The target is an Asp23/Gls24 family envelope stress response protein from Chloroflexota.

Target sequence: MSETNPLGNIFVSHRAIASIAHMAAIESYGVVGLAAKNLAEDLANKIVKDPSKGVEVEFKDDGIIVDLYIIVEYGTRIKMVTSSVAENVRYQIEKWLELPVKEVNVHVRGLRISDTD

Starting nanobody, numbered sequentially along the chain: QVQLQESGGGLVQAGGSLTLSCAVSGLTLSKAVMGWFRQAPGKEREFVAAIVPLFELIYYTDSVKGRFTISRDNAKNTVFLQMNSLKPEDTAVYYCAAYGISKGPGLKEPEQYDYWGQGTQVTVSS

Predicted structure:
């Protein structure tokens, strides 16, 4: 018997949710990567590798609230990108974890201007 | 290129234990969903257990909960199925399977899995 997800919601860690959200976000068209919530201004557009650095999770009585901090490809329609990310993140969390998602808030922290990547 | 190799099957009396191993090459466990399925004669292949290391998730079919434990050793790129309190109805060929995590959930469906081992026979005598 595993403690990681015996009934789902009670034992789900921030790291599990953050990892799912991270993967869902970077799969979305127009997303370059995630950024840290607390960016120093001279580190703008810094892509983080650790999912827990760009995803915040809050547990509420009626579900969870997820905050993502993304870097978007320059020249994309930002409102469409953020809506698509929010939809995909909600879908993946609910499908993998069977966990109600109350809110997905997507914050754009930077734009990738270079075409080299 | 991806290869899965099961071992540890055999004949055991009811109430006994076995540990199955699945050695994985060509695929990193942190990017995969790893599953165990079983198929008894004349029956369809059925889901037993799965582990998703990247998300730290583990799933079991109801009939094995509390008796079977799936685990992994990332350094050895190996997945295990510890089977305790075995029953004659656990008799089957056990298969290790994998698919890339970006393909999505659906881990209980055999059709979701792209890579399969050869299978190892587990026989539980009454």
């Amino acid at each position: 018997m595993s403690e990681t997800n015996p009934l789902g919601n009670i034992f789900v860690s921030h790291r599990a949710i953050a990892s799912i959200a991270h993967m869902a976000a970077i799969e979305s068209y127009g997303v370059v990567g995630l950024a840290a919530k607390n960016l120093a201004e001279d580190l703008a557009n810094k892509i983080v590798k650790d999912p827990s650095k760009g995803v915040e999770v809050e547990f509420k009585d009626d579900g969870i609230i997820v905050d993502l901090y993304i870097i978007v490809e320059y020249g994309t329609r930002i409102k469409m990108v953020t809506s698509s990310v929010a939809e995909n993140v909600r879908y993946q969390i609910e499908k993998w974890l069977e966990l109600p998602v109350k809110e997905v808030n997507v914050h754009v922290r930077g734009l990738r201007i270079s075409d080299t990547d | 290129q991806v290869q899965l190799q099961e071992s540890g099957g055999g004949l055991v009396q009811a109430g006994g234990s076995l540990t199955l191993s699945c050695a994985v090459s060509g695929l990193t466990l942190s990017k995969a969903v790893m599953g165990w399925f079983r198929q008894a004669p004349g029956k369809e292949r059925e889901f037993v257990a799965a582990i998703v290391p990247l998300f730290e998730l583990i799933y079991y079919t109801d009939s094995v909960k509390g008796r079977f434990t799936i685990s992994r050793d990332n350094a050895k790129n190996t997945v295990f199925l510890q089977m305790n309190s075995l029953k004659p109805e656990d008799t089957a060929v056990y298969y290790c399977a994998a698919y890339g995590i970006s393909k999505g959930p659906g881990l209980k469906e055999p059709e979701q899995y792209d890579y399969w081992g050869q299978g190892t026979q587990v026989t539980v005598s009454s």

All structures and binding effects described here are predicted by computation rather than measured in a laboratory.

## Step 1: I58L

Problem: What does I58L, a swap between two isomers in the nanobody's CDR2, do to the starting design?

Solution: Predicted affinity is essentially unchanged. Neither side chain keeps a steady contact with the target, which may explain the tolerance. The pose does shift, and the binder's I101 leaves target M23. The starting sequence remains the working design.

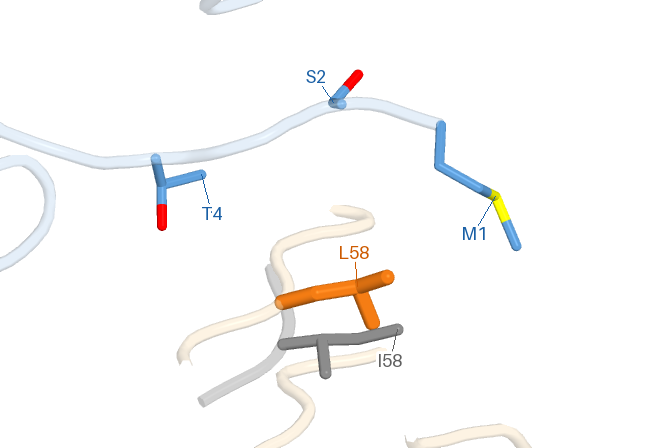
Close-up of I58L, with the old side chain in gray, the new one in orange and target M1, S2 and T4 in blue. Throughout, dashed lines are the polar contacts of just the one model drawn; the text goes by what most predictions agree on, which may be fewer bonds.

## Step 2: L57Y

Problem: How does the aromatic substitution L57Y fare one position earlier in CDR2?

Solution: It is predicted to diminish binding. The leucine packs against target L97, whereas the tyrosine variant has no reliable pose. A rigid ring with a polar tip may fit this leucine-to-leucine contact poorly. L57 stays.

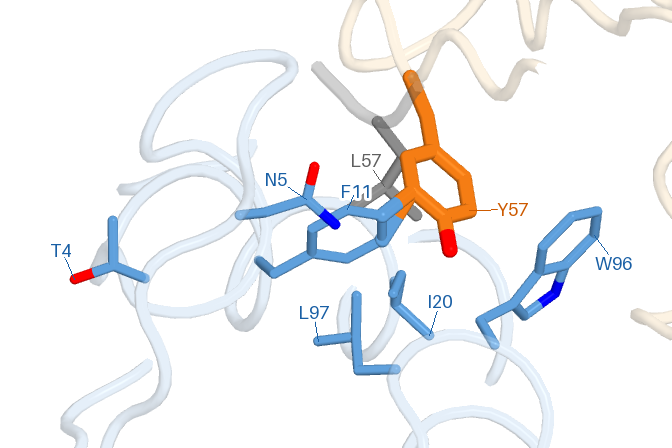
L57Y with target residues including I20, W96 and L97.

## Step 3: L107D

Problem: What happens when L107D puts a negative charge in CDR3?

Solution: Predicted affinity decreases sharply. L107 lies against target W96, and with aspartate the complex cannot be modelled with confidence. A short carboxylate probably covers little of the tryptophan and is costly to remove from water. The mutation is dropped.

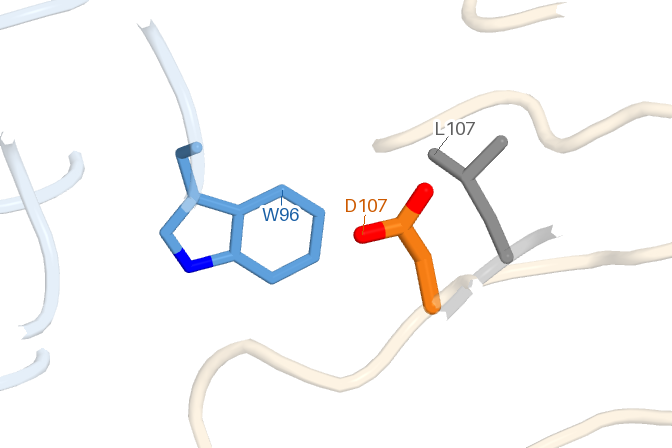
L107D beside target W96.

## Step 4: F55Y

Problem: F55Y adds a single hydroxyl to a CDR2 ring. What is the effect?

Solution: The predicted effect is negative. F55 sits among target S19, I20, M23 and W96, a largely nonpolar patch formed by helical residues. No dependable pose emerges for tyrosine, whose hydroxyl may lack room or a hydrogen-bond partner there. The working design keeps F55.

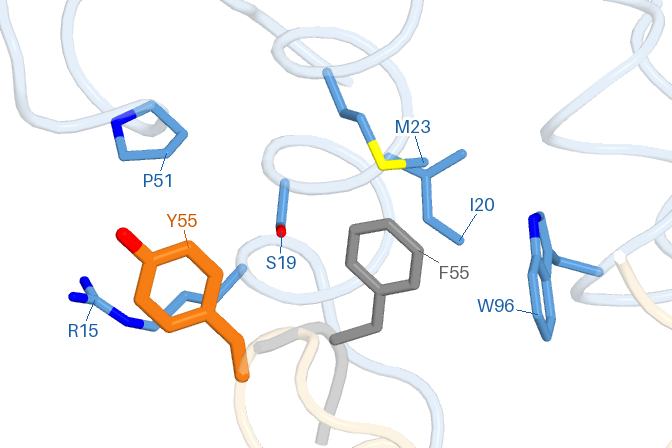
F55Y with target residues including S19, I20, M23 and W96.

## Step 5: V52M

Problem: What comes of lengthening a hydrophobic CDR2 side chain with V52M?

Solution: Predicted affinity is lower. V52 packs against target W96, while the placement of the methionine variant is uncertain. Both residues are nonpolar, so size or shape is the likelier difficulty. Valine is retained.

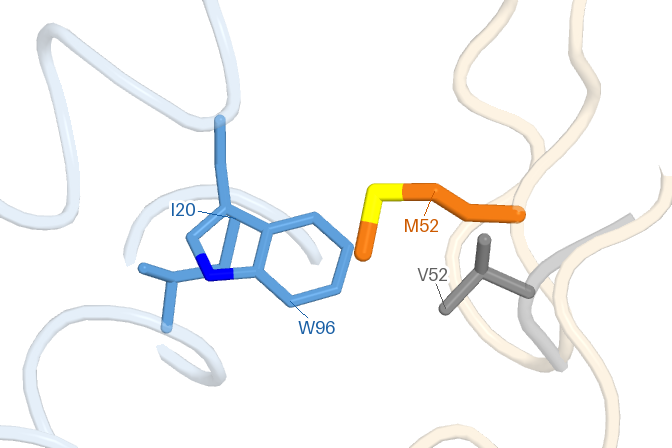
V52M near target I20 and W96.

## Step 6: L57M

Problem: How does L57M, which trades a branched side chain for a flexible, unbranched one, compare with the working design?

Solution: It is predicted to diminish binding greatly. The variant has no trustworthy pose to replace the one in which L57 meets target L97. Taken with L57Y, this suggests that the contact depends on leucine's shape as well as its hydrophobicity. L57 again stays.

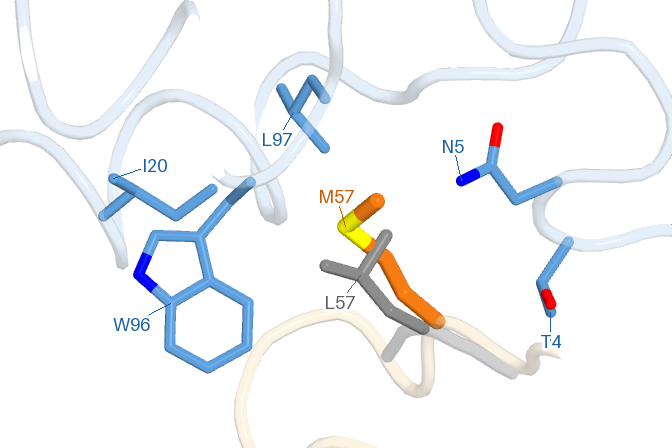
L57M laid onto the earlier design's pose, with target residues including I20, W96 and L97.

## Step 7: S102K

Problem: What does a positive charge in CDR3, introduced by S102K, do?

Solution: Predicted affinity increases. Serine and lysine both only graze target E27, and the binder's I101 loses its packing against target M23. Attraction between lysine and glutamate could help, but no salt bridge appears, so the contacts leave the gain unexplained. S102K joins the working design.

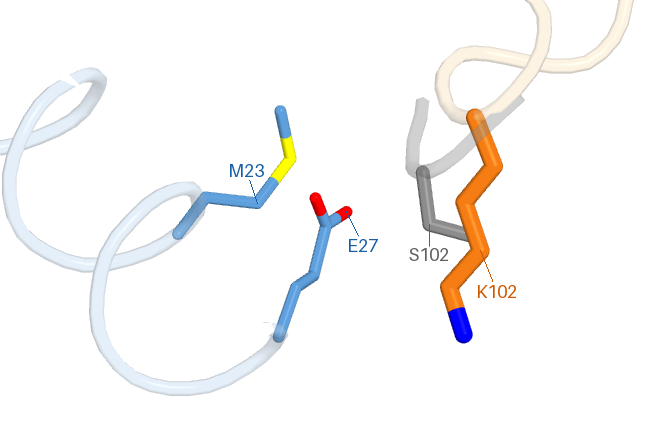
S102K with target M23 and E27.

## Step 8: V52Y

Problem: What follows when V52Y places an aromatic ring in CDR2?

Solution: The predicted effect is strongly negative. Where valine rests on target W96, tyrosine yields no convincing complex. Methionine is larger than valine and tyrosine larger still, and the penalty grows in that order, which suggests a tight space. V52 is kept.

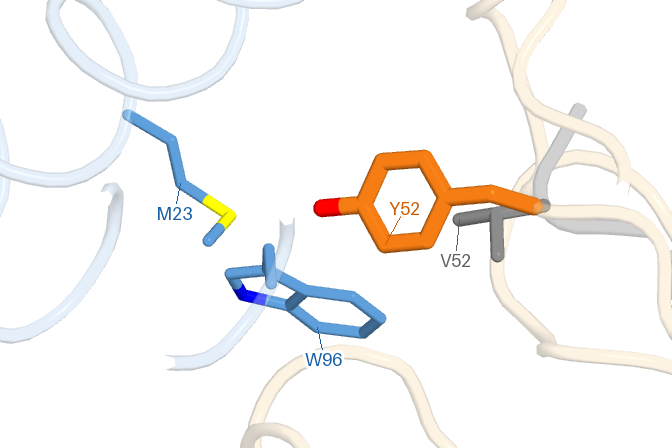
V52Y laid onto the earlier design's pose, with target M23 and W96.

## Step 9: L107P

Problem: How does the CDR3 loop respond to L107P?

Solution: Predicted affinity is much lower. Leucine packs on target W96, but the proline variant cannot be placed reliably. Proline reaches less far and restricts the backbone, and either property could undo that contact. The working design is unchanged.

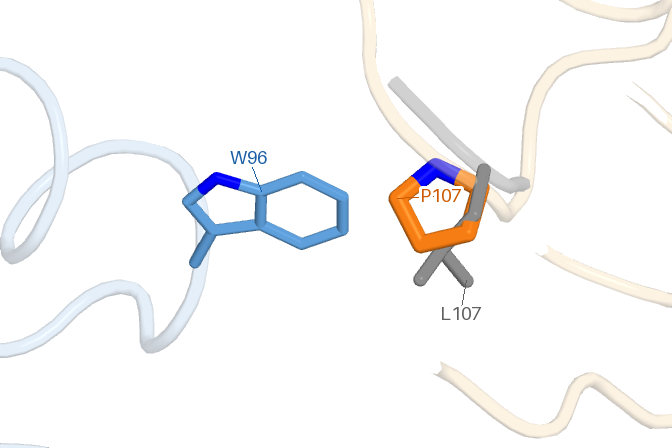
L107P laid onto the earlier design's pose, beside target W96.

## Step 10: L107W

Problem: What about the largest side chain at the same position, L107W?

Solution: This mutation is predicted to boost binding. Tryptophan keeps the contact with target W96. Elsewhere, the binder's L57 now also reaches W96, and its I101 returns to target M23. Together with the aspartate and proline results, this suggests that position 107 benefits from a broad nonpolar surface. L107W is carried forward alongside S102K.

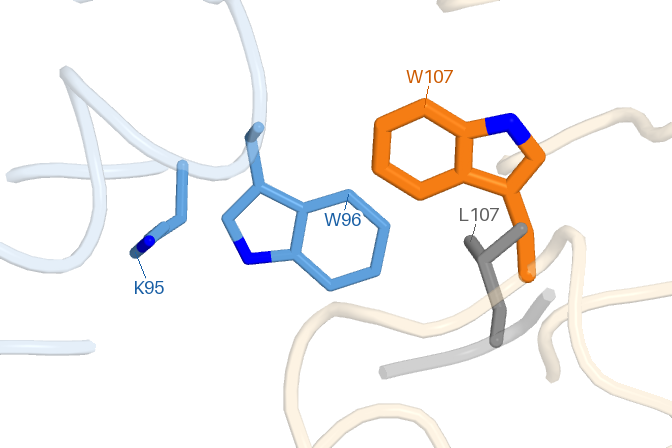
L107W with target K95 and W96.

## Step 11: F55S

Problem: What is the result of F55S, which replaces a CDR2 ring with a small polar group?

Solution: Predicted affinity decreases steeply. Phenylalanine spans target S19, I20, M23 and W96, whereas serine touches target R15 and A16 in a shifted pose. The binder's L54 takes over S19, I20 and M23, but its L57 loses W96. Leucine is apparently a poor stand-in for a ring that links this patch to W96. F55 remains.

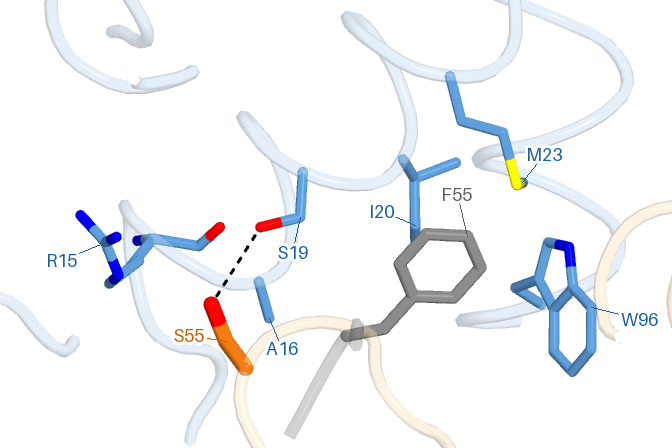
F55S with target R15, A16, S19, I20, M23 and W96.

## Step 12: Y99R

Problem: How does the design fare when Y99R exchanges a CDR3 aromatic for a long, charged side chain?

Solution: Predicted affinity is higher. Both residues make only marginal contact with target W96, but the binder's P105 gains packing against target Q92. The benefit may therefore be indirect, arising from how CDR3 is held. The working design becomes Y99R/S102K/L107W.

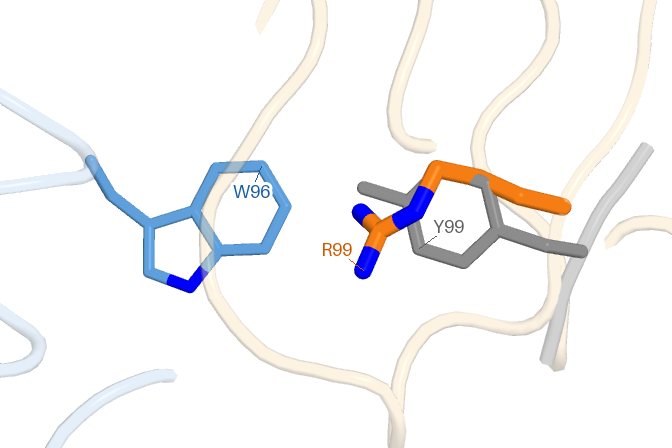
Y99R near target W96.

## Step 13: P105D

Problem: What happens when P105D replaces a CDR3 proline with an acidic residue?

Solution: It is predicted to diminish binding severely. In the working design, P105 nestles against target Y91, Q92, K95 and W96, while the aspartate variant has no credible pose. Any attraction to K95 seems unable to make up for losing proline's nonpolar ring and rigidity. The mutation is discarded.

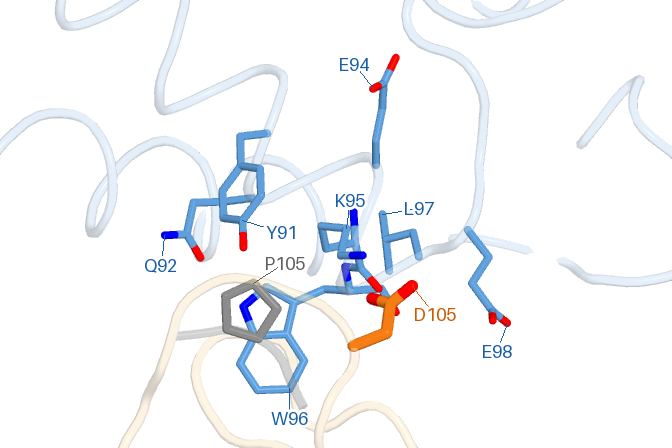
P105D laid onto the earlier design's pose, with target residues including Y91, Q92, K95 and W96.

## Step 14: R99S

Problem: What does shortening position 99 with R99S do?

Solution: The predicted effect is negative. Arginine brushes target W96, serine has no lasting target contact, and the binder's P105 loses target Y91 and Q92. As in step 12, the P105 contacts follow the residue at 99, supporting the idea that arginine helps position the loop. R99 stays.

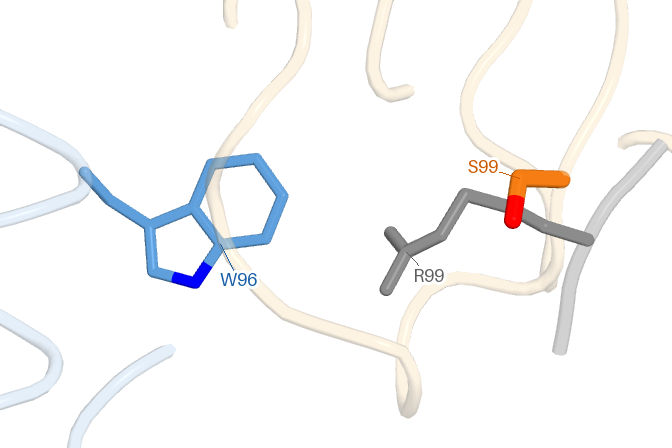
R99S near target W96.

## Step 15: G104F

Problem: How does adding a ring to a CDR3 glycine, G104F, affect the design?

Solution: Predicted affinity is far lower. G104 only skims target W96, and the phenylalanine variant's pose is unresolved. The ring may crowd the interface, or the loop may need backbone angles that glycine adopts most easily. G104 is retained.

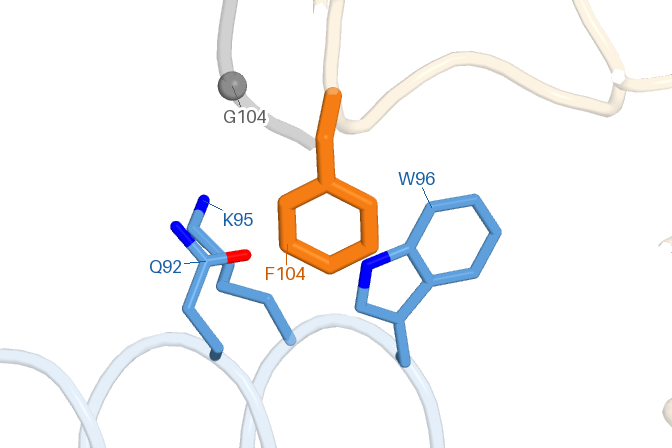
G104F with target Q92, K95 and W96.

## Step 16: G106N

Problem: What is the effect of G106N, a polar substitution on the other side of the binder's P105?

Solution: Predicted affinity decreases. Glycine's faint contact with target W96 disappears, and P105 comes away from target Y91 and Q92. The binder's L54 gains a backbone hydrogen bond to target S19, apparently too little to compensate. Glycine probably helps seat the neighboring proline, and it is kept.

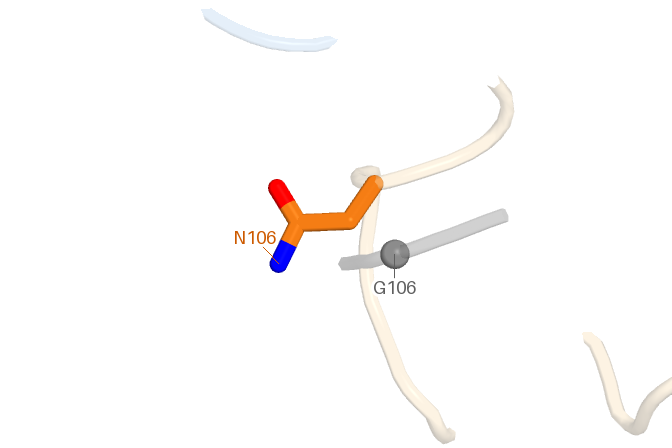
Close-up of G106N, with no target residue near enough to be drawn.

## Step 17: P105N

Problem: How does P105N, a polar but uncharged replacement, perform?

Solution: The predicted effect is large and negative. Proline packs against target Y91, Q92, K95 and W96, but asparagine, like aspartate, gives no reliable complex. Charge alone is thus unlikely to explain step 13, and the loss of proline itself is the more plausible cause. P105 stays.

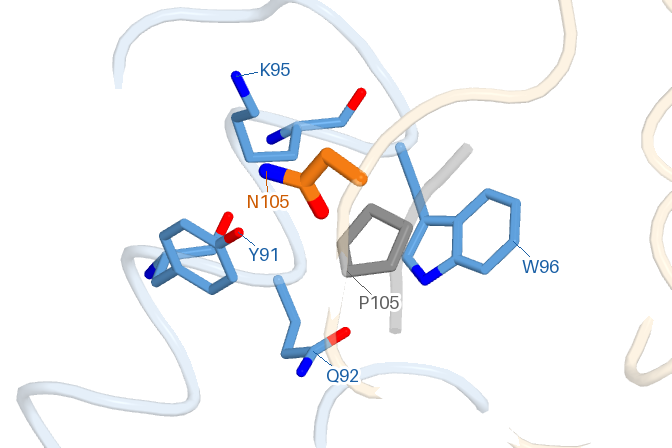
P105N laid onto the earlier design's pose, with target Y91, Q92, K95 and W96.

## What the target favors

The best design overall carries Y99R/S102K/L107W. Its predicted affinity is much higher than that of the starting nanobody, although its modelled interface is only moderately certain.

Final sequence: QVQLQESGGGLVQAGGSLTLSCAVSGLTLSKAVMGWFRQAPGKEREFVAAIVPLFELIYYTDSVKGRFTISRDNAKNTVFLQMNSLKPEDTAVYYCAARGIKKGPGWKEPEQYDYWGQGTQVTVSS

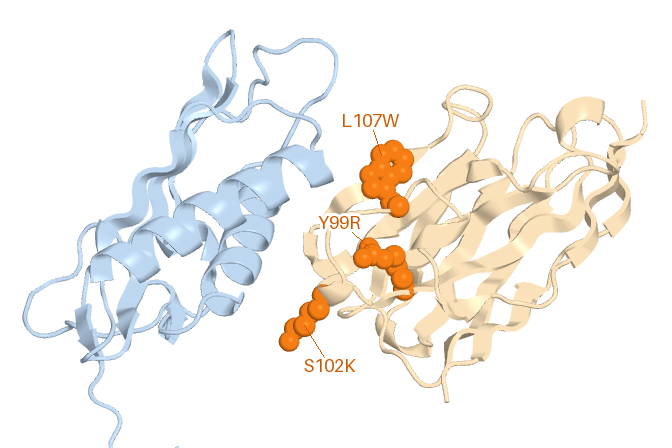
The whole final complex, with the target in pale blue, the binder in pale orange and the side chains that differ from the start as orange spheres.

The predictions favor a binder that surrounds target W96. In the final model, the binder's V33, V52, F55, L57, P105 and W107 all pack against it, and Y59 hydrogen-bonds to its backbone. The binder's E56 adds a salt bridge to target R15, though neither V33, E56 nor Y59 is tested by mutation.

In CDR2, the preference is for closely fitting nonpolar side chains: a compact valine at 52, a phenylalanine at 55 that also covers target S19, I20 and M23, and a leucine at 57 against target L97. In CDR3, it is for proline at 105 against target Y91, Q92 and K95, with glycine on either side, and a broad aromatic at 107, where tryptophan also reaches target E98. Arginine at 99 and lysine at 102 are favored too, despite making little direct contact.

The predictions argue against extra bulk at binder positions 52 and 104, tyrosine or serine at 55, tyrosine or methionine at 57, and short polar side chains at 99, 105, 106 and 107. Proline, so well suited to position 105, is disfavored at 107.